The target is a NIPSNAP domain-containing protein from Actinomycetota, or possibly one domain of it. Its binding site combines a helical surface with the adjoining strands, and the binder is a 91-residue miniprotein that meets it with two helices and the loop between them.

Target sequence: MAKTTEIWICEGVEGTTRRQQMTRLGEWKKQFLAEAGASAVNIWEGGYGEYAGAWIYAVDFDSAEAFGKSQDKFYANSKSFDDAMEVWQKTPMLKFRGGGLLHHTDI

Starting binder: SEEVVESFETVLKAYQRQFELAKKRDLMALKFFKMKVELLLSQMKKYLEYVKRANIPEDARKRMIKKLKESIKKLEKVLKKVEKEIEEKES

Backbone model:
Amino acid sequence: MAKTTEIWICEGVEGTTRRQQMTRLGEWKKQFLAEAGASAVNIWEGGYGEYAGAWIYAVDFDSAEAFGKSQDKFYANSKSFDDAMEVWQKTPMLKFRGGGLLHHTDI
Amino acid sequence: SEEVVESFETVLKAYQRQFELAKKRDLMALKFFKMKVELLLSQMKKYLEYVKRANIPEDARKRMIKKLKESIKKLEKVLKKVEKEIEEKES
């Protein structure tokens, strides 16, 4: 079964530094690897073109089923989700531009 | 490919389950879930348009379109339900 990746495309909140944004992204990465069942997390900073200045955050799962189970945990009774959302609301460093699901191919 | 459509169906089932979980949590969980539903819905609709034009066998195209339309309809129902729950909690 093909791997599934959830991507998030983010911009920095005005008045925040790249360092602050990187710190916030690192905490989300740690959370996903430790608690949500991700097989990998990769983060890119856009260089030039359409994504210049954006952050691209990719969370890999072994399957669509693994993705679904990971998300179940966050909604059911996840203290880490509650903590992350509280921090995100109180001290936003990133704002969401877009995202989606990618399905790995054998190419 | 039909594997992508099957993945959408699997994720749809997970989202239906997750709506009930988010509803039991709080308003923040519902708002976050709503954003996820809107993103998936947009992606399904874009993929439907791709399938209509893709160079694929016609029998596979017809099966994929049927499944995508049903998934979109179901997810739109989830979106309506989550919007209603958010309105009720904010009132």

The target's helices present F67, Q71, D72, F74, Y75, F81, D82 and M85, while its strands supply T4, E6, W8, F96 and the stretch from G98 to H103. All structures and binding effects described here are computed, not measured. Each candidate is made from the best design so far, called the parent, and replacements always refer to binder residues.

Given Q43W, the first candidate is expected to fall short of the parent in binding the target. In the binder's second helix, Q43 rests against target G100 and L101 and hydrogen-bonds to the L101 backbone. Tryptophan instead lies over target G99 and G100 and bonds to the G99 backbone, apparently a poor exchange for the hold on L101.

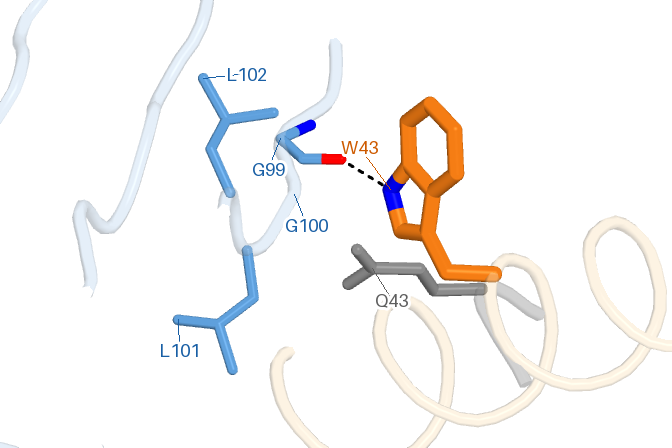
Q43W beside target G99 to L102, with the old side chain gray, the new one orange and target residues blue. Each close-up shows one of several predicted models, with close polar atoms joined by dashes; the text follows the consensus of the predictions, so the two can differ.

Relative to the parent, Y15F with R25L gives a binder predicted to be about equivalent, so the parent stays. Position 15 now only grazes target F67. In the loop, leucine gives up arginine's backbone hydrogen bonds to the target and its salt bridge to target D82, but packs against target Y75, N77 and F81, which may compensate.

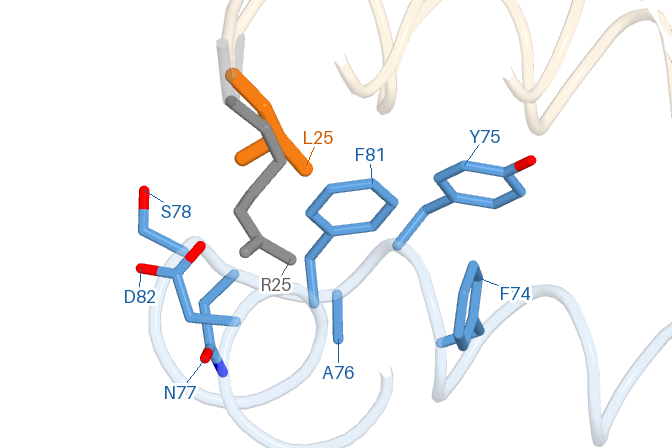
R25L with target F74 to S78, F81 and D82.

A22S, F32L and Q43H together versus the parent: far weaker predicted binding. In the parent, A22 touches target Y75, F32 sits among target W8, Y75 and F81, and Q43 bonds to target L101. The candidate cannot be placed reliably on the target, so lost aromatic packing is only a possible explanation.

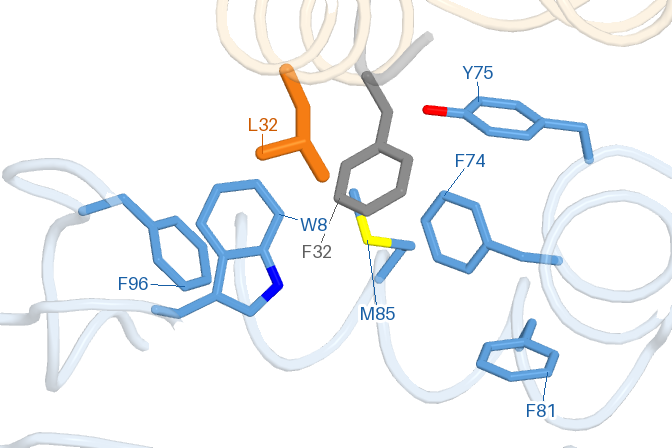
F32L among target W8, F74, Y75, F81, M85 and F96.

Given Q18S and A29F, the candidate is expected to bind better than the parent, and it becomes the new parent. Where A29 touches only target F81, phenylalanine reaches target F74, Y75, D82 and M85, plausibly filling a largely hydrophobic patch. Serine at 18 loses glutamine's bond to the target G68 backbone but hydrogen-bonds to target Q71 and D72. This comparison cannot divide the credit between the two.

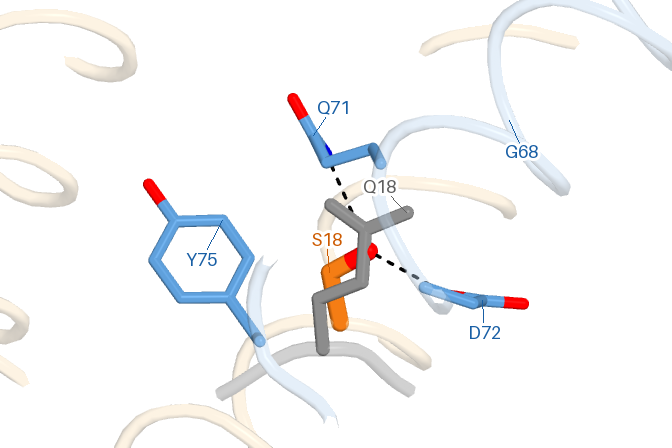
Q18S facing target G68, Q71, D72 and Y75.

Relative to this parent, F29L makes a poorer predicted binder. Leucine touches target F81 and M85 but no longer reaches F74, Y75 or D82. Hydrophobicity alone seems insufficient here, and the breadth of a flat ring probably matters.

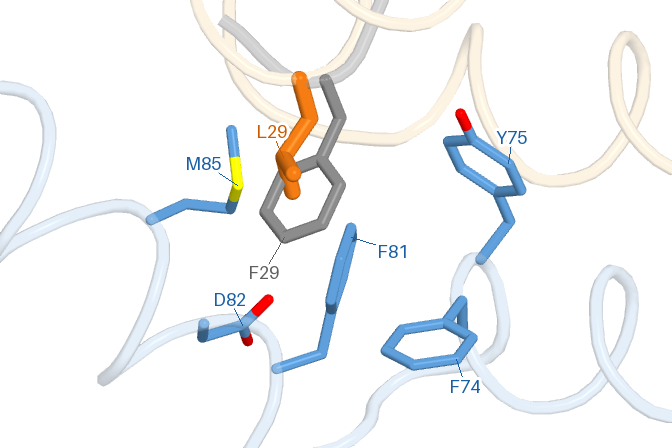
F29L with target F74, Y75, F81, D82 and M85.

F33Y with L39S is computed to bind more weakly than the parent. Either ring at 33 packs against target Y75, but serine at 39 loses leucine's contact with target W8 and only brushes G99 and G100. Binder S18 also loses its hydrogen bonds to the target. Either loss could contribute.

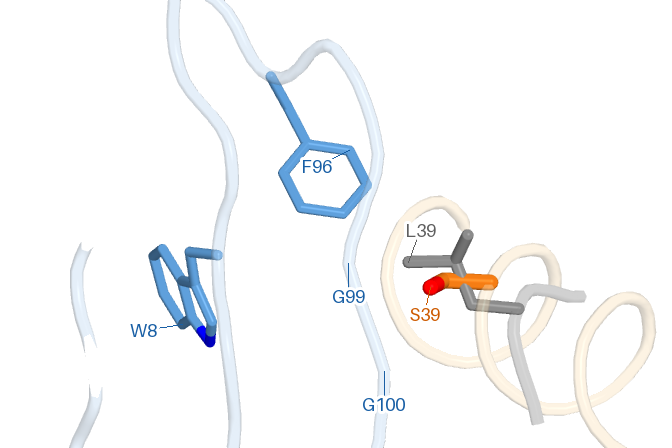
L39S near target W8, F96, G99 and G100.

Given F33R, the candidate is expected to bind less well than the parent. Arginine still lies against target Y75, and its backbone adds a hydrogen bond to that residue, yet binder S18 again parts from target Q71 and D72. Both candidates with a more polar residue at 33 show this change, suggesting that phenylalanine helps preserve the nearby geometry.

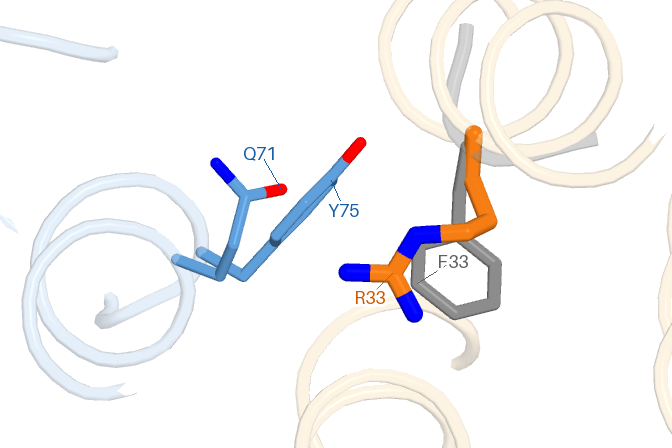
F33R beside target Q71 and Y75.

Relative to the parent, S7W, F19Y and L21G make a better predicted binder, and all three are carried forward. S7 scarcely reaches target A64 and H103, whereas tryptophan spreads over target T4, L101, L102 and H103 and hydrogen-bonds to T4. Position 19 has no lasting target contact in either form, and G21 gives up most of leucine's packing against target D72 and Y75. The large indole ring is thus the likeliest source of the gain, although it is not tested alone.

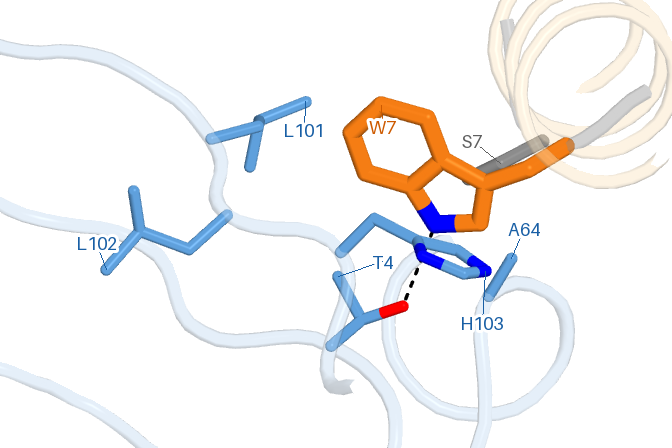
S7W with target T4, A64 and L101 to H103.

V4S with S18H versus the new parent: far weaker modelled binding. Serine at 4 trades packing against target H103 for a hydrogen bond. Histidine touches target G68, Q71, D72 and Y75 but loses serine's hydrogen bond to Q71, and binder Y15 loses its contact with that same residue. The bulkier side chain may crowd this part of the interface despite its added contacts.

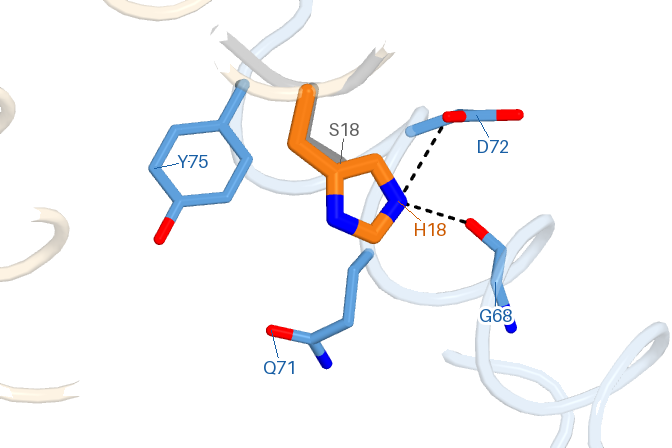
S18H facing target G68, Q71, D72 and Y75.

Given W7V and K36Y, the candidate is expected to fall far short of the parent. Valine is much smaller than the ring covering the target's strands, and tyrosine lacks the charge for K36's salt bridge to target E6. The parent's lysine also packs against target W8 and bonds to Q71. No dependable model of the new complex emerges, so the actual losses are uncertain.

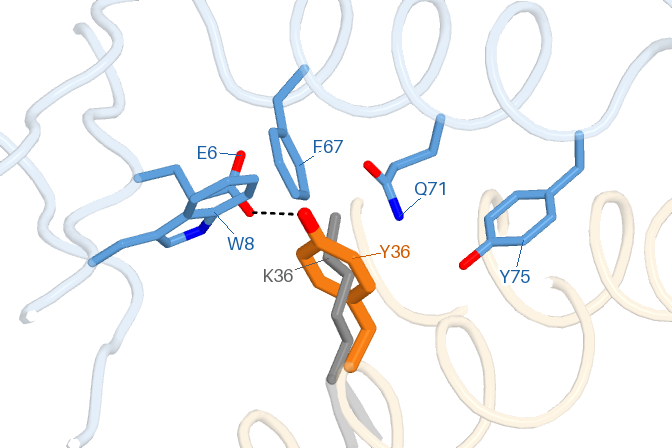
K36Y among target E6, W8, F67, Q71 and Y75.

Relative to the parent, W7D with F29M makes a much poorer predicted binder. Aspartate touches target A64 and bonds to H103 but abandons T4, L101 and L102. Methionine keeps phenylalanine's contacts except for target D82. The larger structural loss is at position 7, although both replacements may matter, and binder S18 also loses target Q71.

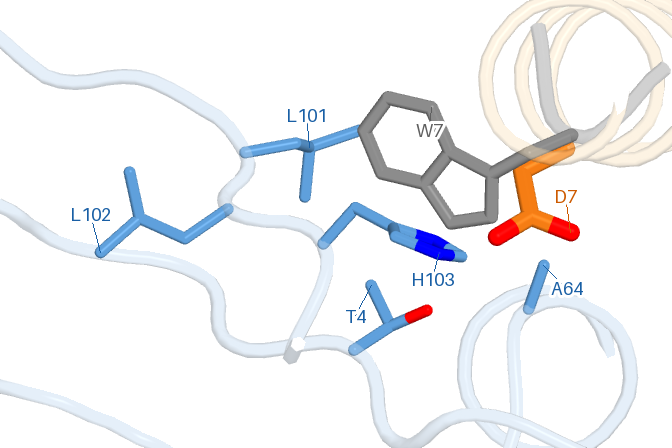
W7D with target T4, A64 and L101 to H103.

K34E is computed to bind about as well as the parent and is not kept. Neither side chain makes a sustained contact with the target, which probably explains why even a charge reversal matters little.

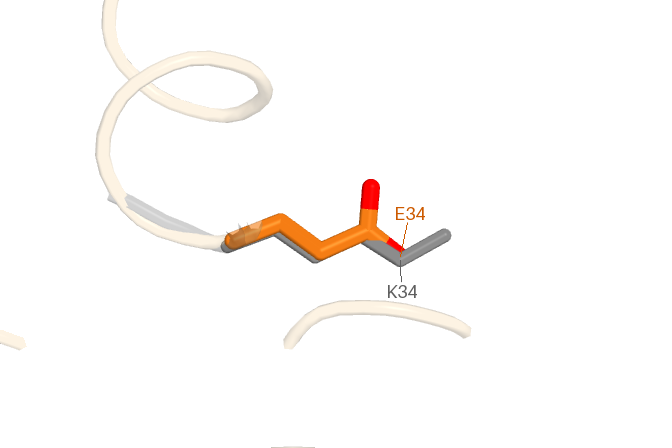
K34E, with no target residue near enough to draw.

Given Y15F alone, the candidate is expected to roughly equal the parent, which keeps its tyrosine. Both rings pack against target F67 and Q71, so the hydroxyl appears dispensable.

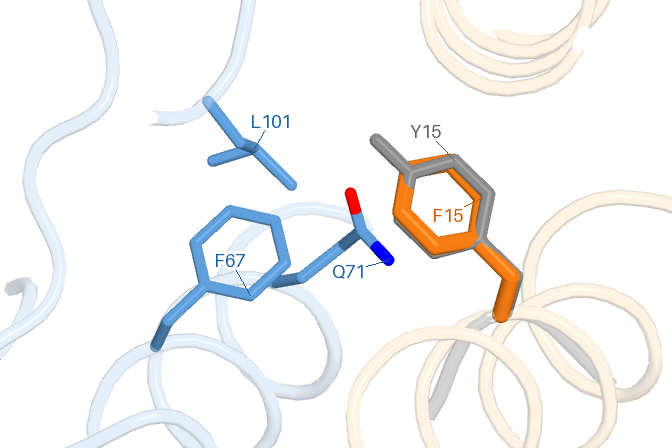
Y15F beside target F67, Q71 and L101.

Relative to the parent, D26N makes a better predicted binder and is carried forward. Neither form of this loop residue steadily touches the target, but new packing appears nearby: binder R25 with target Y75, binder F29 with target F81, and binder F32 with target M85. In the starting design D26 lies near target D82, so removing its negative charge may ease repulsion and let its neighbours settle closer.

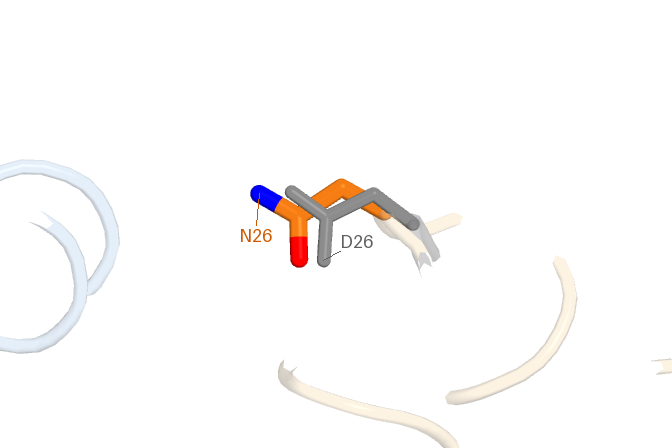
D26N in the binder's loop, with no target residue near enough to draw.

S18Q versus this parent: far weaker predicted binding. Restoring glutamine recovers the bond to the target G68 backbone but removes serine's bond to target Q71. Binder Y15 loses target Q71, as it does with histidine at 18, and binder F32 loses target M85. This single replacement supports the inference that position 18 needs to be small.

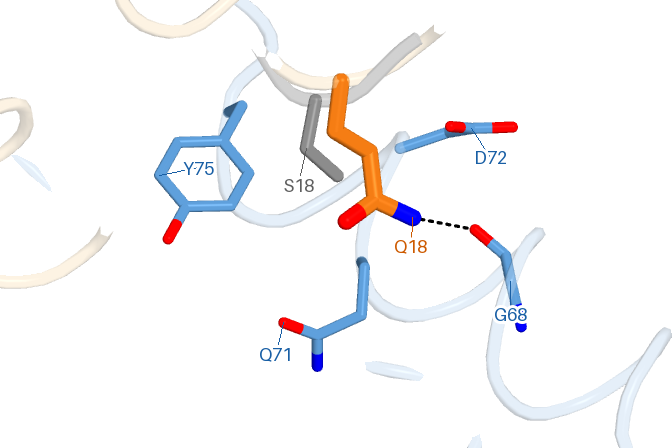
S18Q facing target G68, Q71, D72 and Y75.

Given E6D in the binder, the candidate is expected to bind about as well as the parent, and it is set aside. Glutamate only skims target M1 and the shorter aspartate has no stable partner, so there seems little to lose.

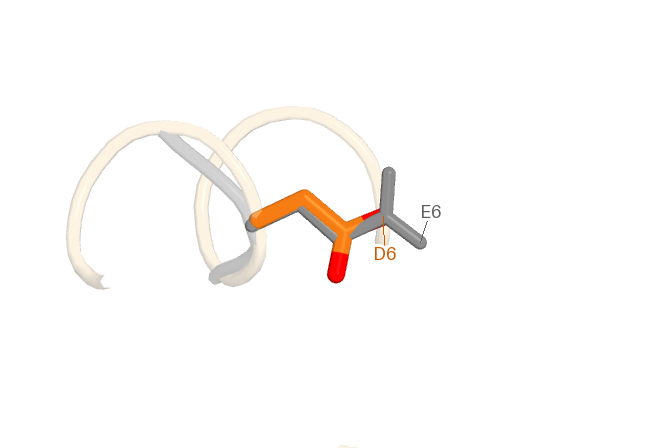
Binder E6D, with no target residue near enough to draw.

Relative to the parent, W7F, A22V and M28K make a poorer predicted binder. Phenylalanine keeps much of the strand packing but loses target M1 and L102 and cannot donate the hydrogen bond to T4. Valine still touches target Y75, though binder R25 stops packing there. Lysine gains a salt bridge to target E86 while losing W88, and the new charge pair apparently does not offset the combined losses.

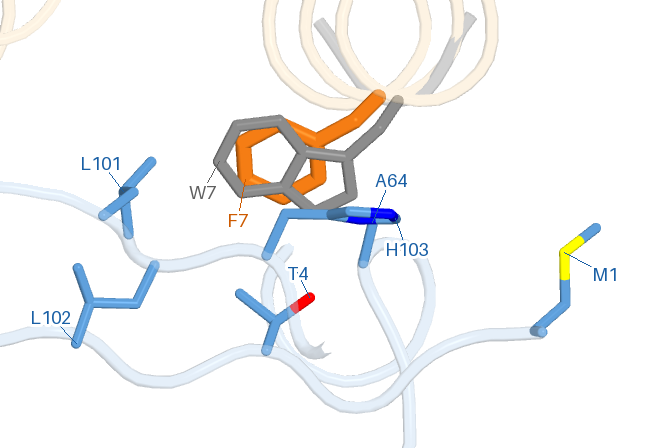
W7F with target M1, T4, A64 and L101 to H103.

W7L, S18Q and M28D together are computed to bind far more weakly than the parent. Leucine touches only target A64, leaving the strands behind, and aspartate at 28 loses target W88. Glutamine again bonds to the target G68 backbone. Because S18Q alone carries a large predicted penalty, the cost of the other two cannot be judged.

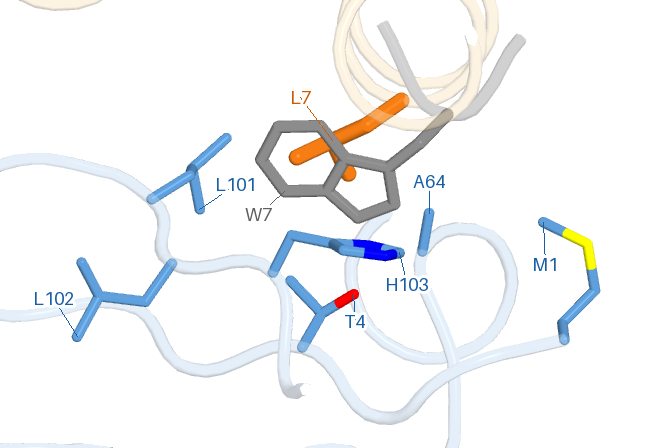
W7L with target M1, T4, A64 and L101 to H103.

Given R25Y and M28T, the candidate is expected to fall far below the parent in binding. R25 hydrogen-bonds to the backbone of target F74, Y75, A76 and S78 and forms a salt bridge with D82, a role suited to arginine's charge and multiple donors. Tyrosine touches target N77 and bonds to D82 but loses that backbone network. Threonine loses target W88, so both replacements may contribute.

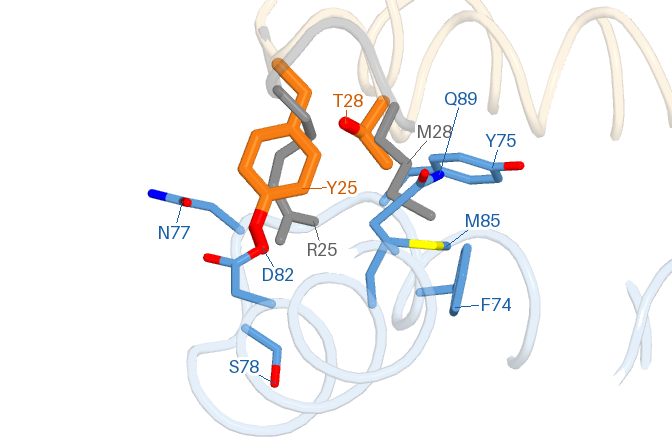
R25Y and M28T with target F74, Y75, N77, S78, D82, M85 and Q89.

The best design overall carries S7W, Q18S, F19Y, L21G, D26N and A29F. It is predicted to bind far better than the starting binder, and its interface is modelled with confidence.

Final binder: SEEVVEWFETVLKAYQRSYEGAKKRNLMFLKFFKMKVELLLSQMKKYLEYVKRANIPEDARKRMIKKLKESIKKLEKVLKKVEKEIEEKES

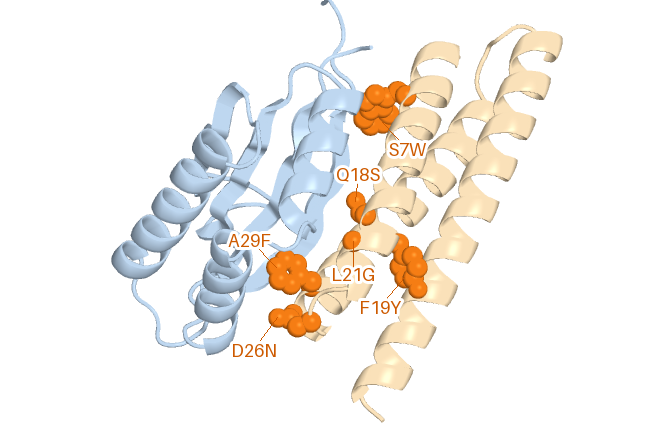
The final complex, with the target pale blue, the binder pale orange and side chains that differ from the start as orange spheres.

Against this target, the predictions favor large aromatic side chains at two binder positions: tryptophan at 7, over target T4 and L101 to H103, and phenylalanine at 29, against target F74, Y75, F81 and M85. Between them they favor a small serine at 18, bonded to target Q71, and in the loop a neutral asparagine over aspartate at 26.

They also favor keeping binder F33 against target Y75 and binder Q43 at the target L101 backbone. Support for binder R25, M28, F32, K36 and L39 is less direct because each changes only alongside other residues. In the model, R25 and K36 pair with target D82 and E6, while the other three supply hydrophobic packing around target W8, M85 and W88. Leucine at 25 appears tolerated in an early candidate, and either tyrosine or phenylalanine serves at 15.

The predictions disfavor glutamine or histidine at 18, smaller side chains at 7 and 29, arginine at 33 and tryptophan at 43, even when the replacement brings a new hydrogen bond or additional contacts.